# Changing a minibinder against Q56419, one candidate at a time

The target is the protein with UniProt accession Q56419.

Target sequence: MEGRTLEEVQEEVFKRHGVLVPKKELEDLAKALEEAGLLLTEKVEARLKEEEEKLKRERPMRLAGLSYPEGEREARAFLEAFRASYPGEGEEARVLLMPHLEPSRVPEVYGAALAALEKTPPPERIYLVGVAHRPLKEKAAALPVPFQTPFGPALPDLPALQALDALLPFELFNTPLAFREEHSLELPLFFLKGRFPEARVLPLLVARRSPELGEALKVVLRDFPGLLVLAVDLSHVGPRFGDTPLTRTLAEEARRRDLGFLERLAEGEPEAALAFLGANPTRIDGVEVVASLLPLLRERKGKVLAHRLDLEAPTLSAVGAGTLVL

Starting binder sequence: GDLIERLEELAEEVIRYLKEHGEEELAREIEEQIKDIIEALKSGDTESAIEILTELAETIARVLHRLGAPEELVQKVAWLIYMVARALGMSPEQIYEIAKRFARAIER

Nothing here is measured in a lab: the structures are computer predictions, and each effect is judged from the predicted interface.

## 1. Y82M + M83D

Y82M + M83D is a far poorer predicted binder than the starting design, which remains the template, meaning the best design so far. On binder helix 4, Y82 rests against target Q162 and D165 and hydrogen-bonds to D165. Methionine has no hydroxyl and keeps only the Q162 contact. Binder A78 also loses its contacts, and R86 its salt bridge to target E171. Position 83 stays off the target, so losing the tyrosine is the likelier cause, though this pair cannot prove it.

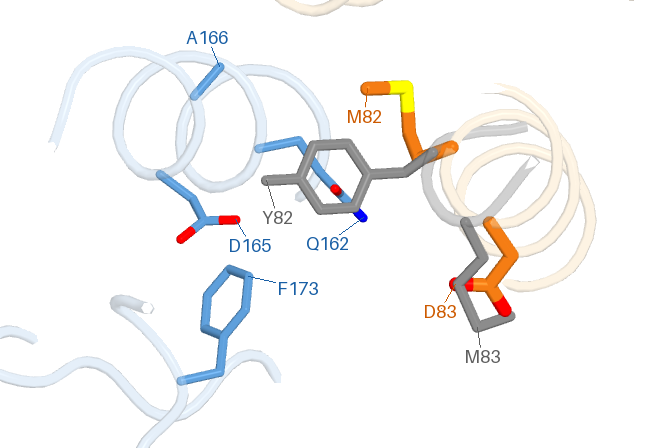
Y82M + M83D near target Q162, D165, A166 and F173, with old side chains gray, new ones orange and target residues blue. These views use one predicted model apiece and draw its polar contacts as dashes; a bond that most other predictions lack is treated as absent in the text.

## 2. K76Y + M83D

K76Y + M83D leaves predicted affinity about the same, and neither change is kept. Both helix 4 positions lack a lasting target contact, before and after. Binder Y82 gains a hydrogen bond to the target Q162 backbone, while A99 leaves target P159, and binder K100 and E107 each lose a salt bridge. D83 appears tolerable, which strengthens the case against Y82M.

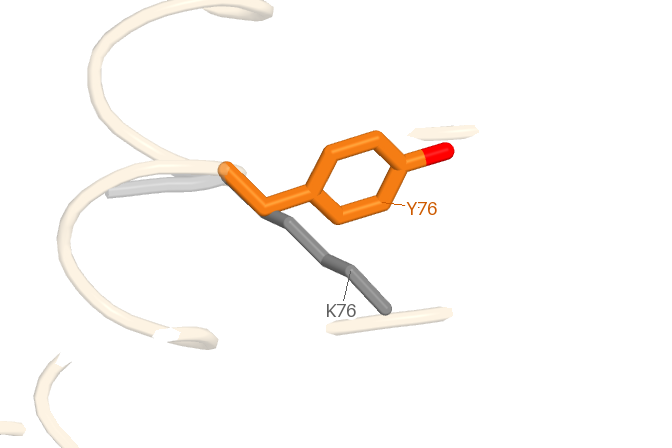
K76Y, with no target residue near enough to draw.

## 3. M83D + I95L

With M83D + I95L, expected affinity is essentially unchanged, and the template stays. I95, on binder helix 5, sits against target A166, which the differently branched leucine only grazes. Binder Y82 and A99 add contacts with target Q162, possibly making up for the looser fit.

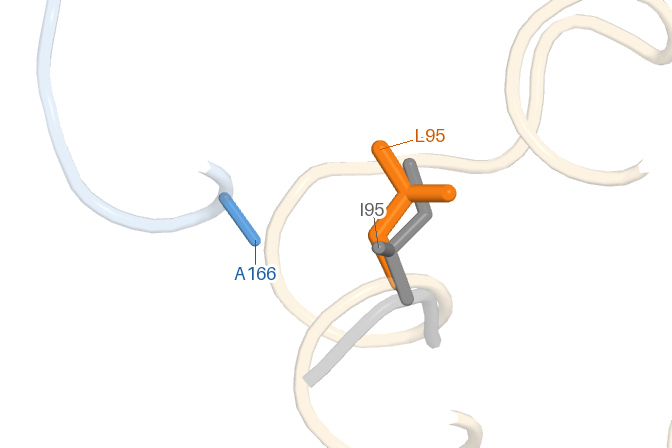
I95L beside target A166.

## 4. M83D + E107W

M83D + E107W is a better predicted binder and becomes the template. At the end of binder helix 5, E107 faces mixed charges: it forms salt bridges with target R125 and R200 but lies close to the acidic E124 and D157. Tryptophan instead hydrogen-bonds to D157 and lies against target P159 and R200. Elsewhere, the gains include a salt bridge from binder E71 to R200 and contact between binder Y96 and target F224.

Trading charge repulsion for packing plausibly helps. D83 comes along too, though it still does not engage the target.

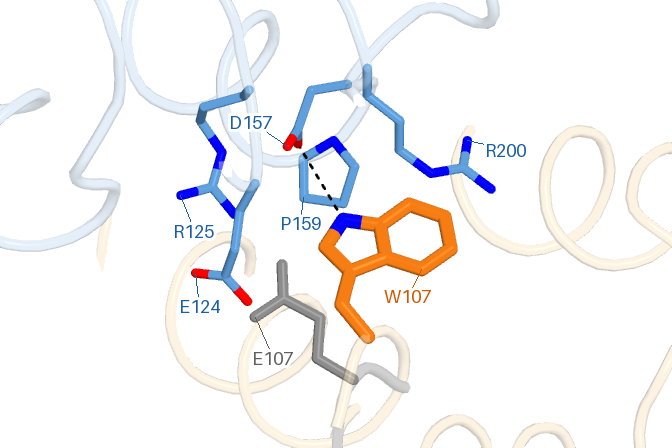
E107W among target E124, R125, D157, P159 and R200.

## 5. I98F + W107E

I98F + W107E is expected to reduce affinity sharply, so it is dropped. Glutamate regains a salt bridge with target R125, but gives up the tryptophan's contacts and again sits near target E124. Binder Y96 also loses target F224. Position 98, on helix 5, holds no target contact with either side chain. A bulky ring there might disturb the binder's own packing, but the two effects cannot be separated here.

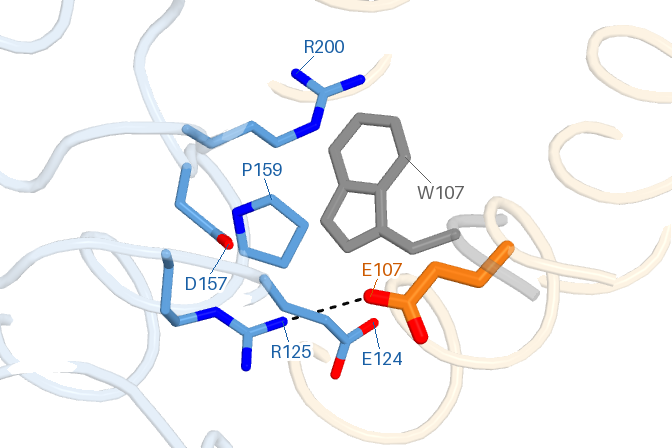
W107E with target E124, R125, D157, P159 and R200.

## 6. V74I + W107E

V74I + W107E makes a slightly poorer predicted binder and is not kept. E107 again replaces the tryptophan's contacts and approaches the like charge of target E124, this time pairing with R200. Binder F102 slips off target P159, while position 74 on helix 4 stays out of the interface. The same reversal costs much less here than in candidate 5, suggesting that I98F is harmful, V74I compensates, or both.

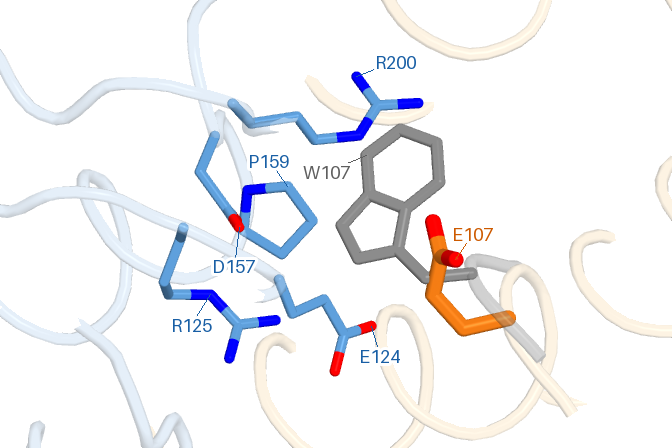
W107E facing target E124, R125, D157, P159 and R200.

## 7. A78S + A103S

A78S + A103S is expected to enhance affinity, and both changes enter the template. On binder helix 4, A78 touches target L158 and hydrogen-bonds through its backbone to Q162. Serine keeps the L158 contact and can bond to Q162 with its side chain. On helix 5, S103 fits against target P159 and F224 as alanine does, and binder A99 recovers the P159 contact lost in candidate 4.

Serine adds a hydroxyl with little bulk, which may suit these close approaches. Neither change is tested alone, so they share the credit.

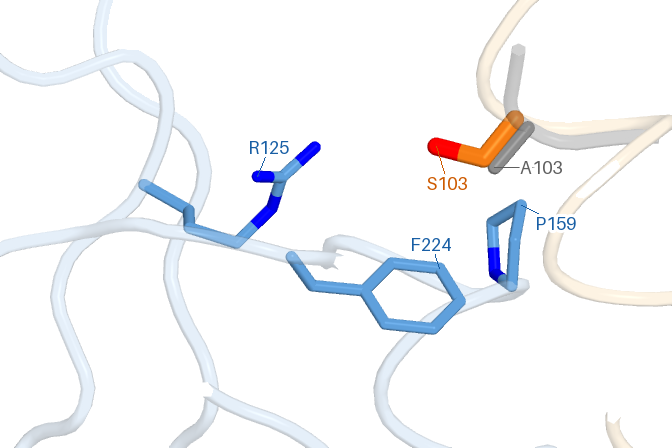
A103S near target R125, P159 and F224.

## 8. R108D

R108D has no clear effect on predicted affinity and is left out. The binder's last residue lies in a loop and finds no stable target partner with either charge. Binder E71, Y82 and K100 each lose one interaction, apparently at little cost.

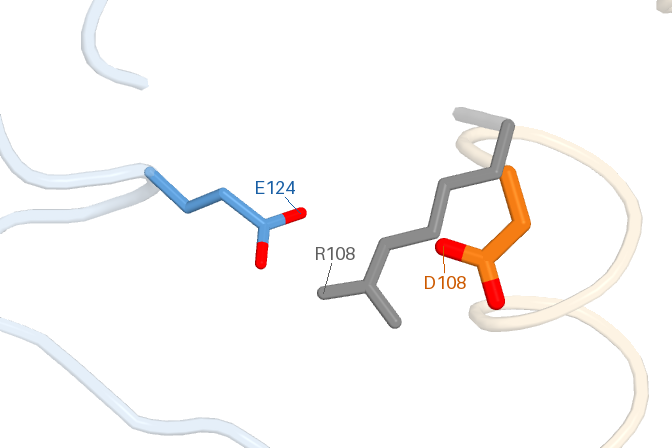
R108D near target E124.

## 9. S78G + S103A + W107E

S78G + S103A + W107E is a poorer predicted binder, so the template stands. G78 bonds to target Q162 through its backbone but has no side chain to place against L158, and glycine also tends to destabilize helices. A103 retains target P159 and F224. E107 gives up the tryptophan's packing against target R200 and only brushes E124, while binder Y96 loses F224. The losses at 78 and 107 could both contribute.

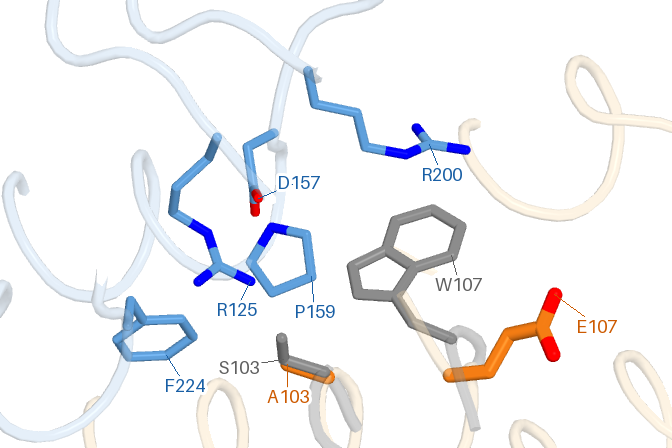
S103A + W107E with target R125, D157, P159, R200 and F224.

## 10. R16E + R28E + A99S

Predicted binding holds level with R16E + R28E + A99S, and none is carried forward. The charge reversals, on binder helices 1 and 2, fall outside the interface. On helix 5, S99 meets target P159 and A163 just as alanine does. Binder R104 adds a hydrogen bond to the target D223 backbone without evident benefit.

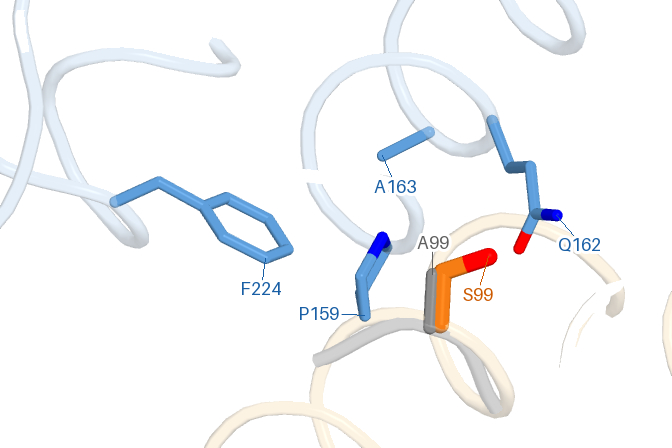
A99S near target P159, Q162, A163 and F224.

## 11. E93R + A99S

E93R + A99S is predicted to bind about as well as the template, which is retained. On helix 5, R93 just reaches target V219, where glutamate makes no regular contact, and binder Y82 loses its bond to the target Q162 backbone. S99 again preserves alanine's contacts, so either small residue seems acceptable.

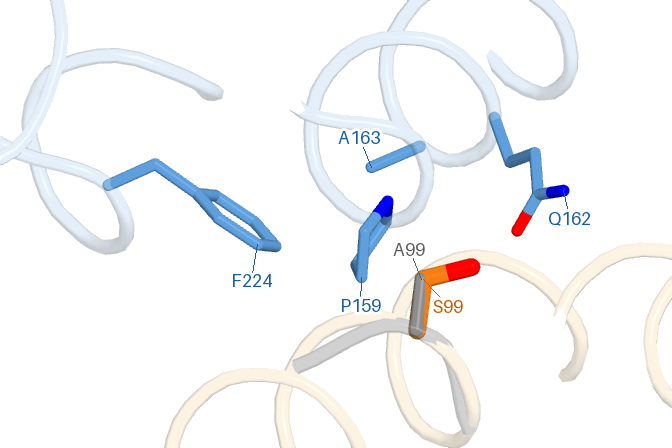
A99S alongside target P159, Q162, A163 and F224.

## 12. E97D + I98L

E97D + I98L is roughly neutral for expected affinity and is not adopted. Both are conservative helix 5 changes, and neither position engages the target before or after. Leucine's apparent tolerance at 98 fits the idea that phenylalanine is too bulky there, without establishing it.

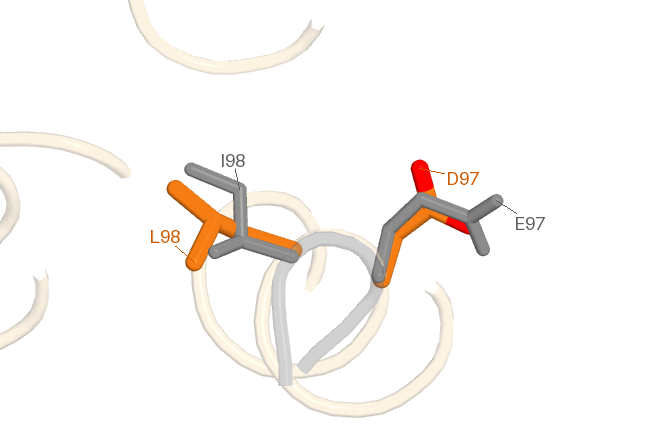
E97D + I98L, with no target residue close enough to show.

## 13. V74M + A87R + W107S

V74M + A87R + W107S is a slightly better predicted binder, and all three changes join the template. S107 exchanges the tryptophan's packing against target R200 for a hydrogen bond to E124. A neutral hydroxyl can donate to this acid, which glutamate would repel, so a large ring may be unnecessary. Positions 74 and 87 on helix 4 remain off the target, and the contacts do not explain any part they play.

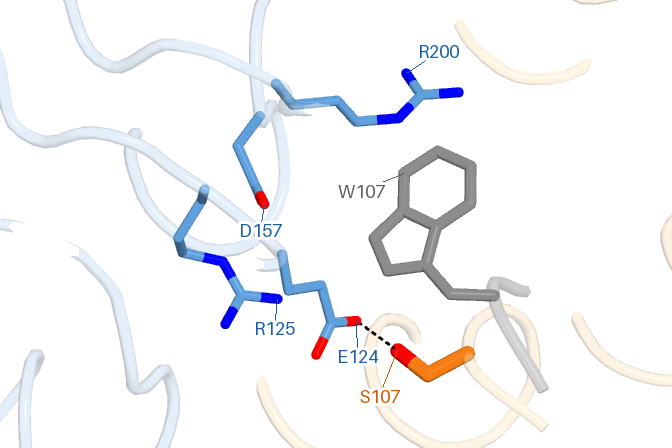
W107S among target E124, R125, D157 and R200.

## 14. W79M

W79M is expected to reduce affinity slightly, and tryptophan stays. On binder helix 4, W79 spans a hydrophobic patch made of target P144, L158 and F173. Methionine reaches the latter two but misses P144. Binder Q75 gains contacts with target P146 and P156, while binder Y82 and S107 each lose a hydrogen bond. The narrower side chain probably covers the patch less well.

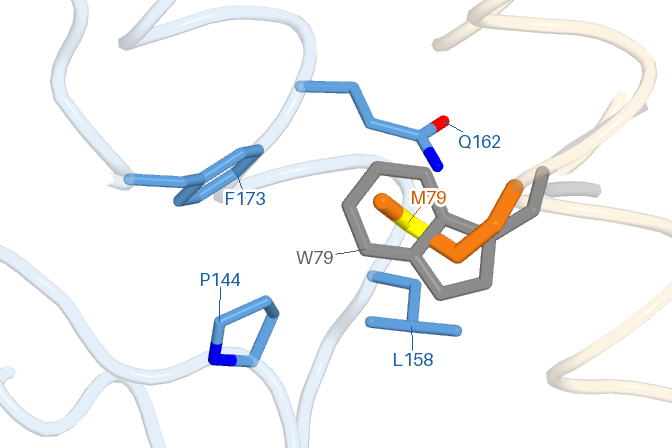
W79M against target P144, L158, Q162 and F173.

## The best design and what the target favors

The best design is candidate 13, a far better predicted binder than the start, with a confidently modelled interface. It carries V74M + A78S + M83D + A87R + A103S + E107S.

Final sequence: GDLIERLEELAEEVIRYLKEHGEEELAREIEEQIKDIIEALKSGDTESAIEILTELAETIARVLHRLGAPEELMQKVSWLIYDVARRLGMSPEQIYEIAKRFSRAISR

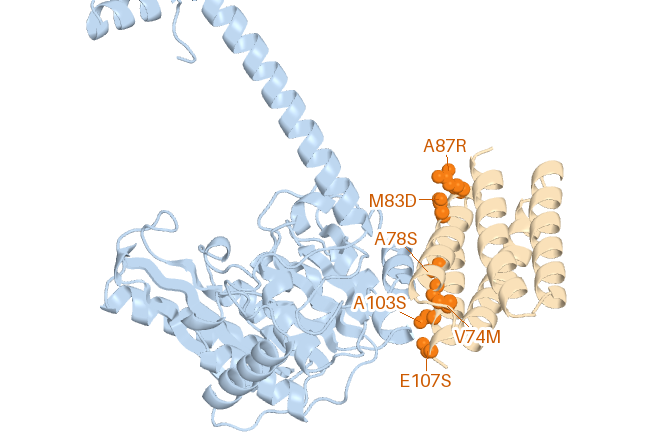
The whole final complex, with the target pale blue, the binder pale orange and side chains that differ from the start as orange spheres.

The predictions favor an interface built on binder helices 4 and 5. Helix 4 does best with a broad hydrophobic ring at 79 over target P144, L158 and F173, and a tyrosine at 82 to pack and hydrogen-bond at target Q162 and D165. On helix 5, Y96 lies across target A163, L167, V219, V220 and F224 and hydrogen-bonds to D223. Binder Q75, I95, K100 and F102 add packing, while E71 and R86 pair with target R200 and E171, respectively. Apart from I95, those supporting residues and Y96 are never varied, so their importance is inferred from contacts alone.

Small side chains suit binder positions 78, 99 and 103, with serines at 78 and 103 favored as a pair. At 107, the better designs present an uncharged hydrogen-bond donor, serine or tryptophan, to the target's mixed charges.

The predictions argue against methionine at binder position 79. They also disfavor methionine at 82, glutamate at 107, glycine at 78 and phenylalanine at 98, although that evidence comes from combined changes.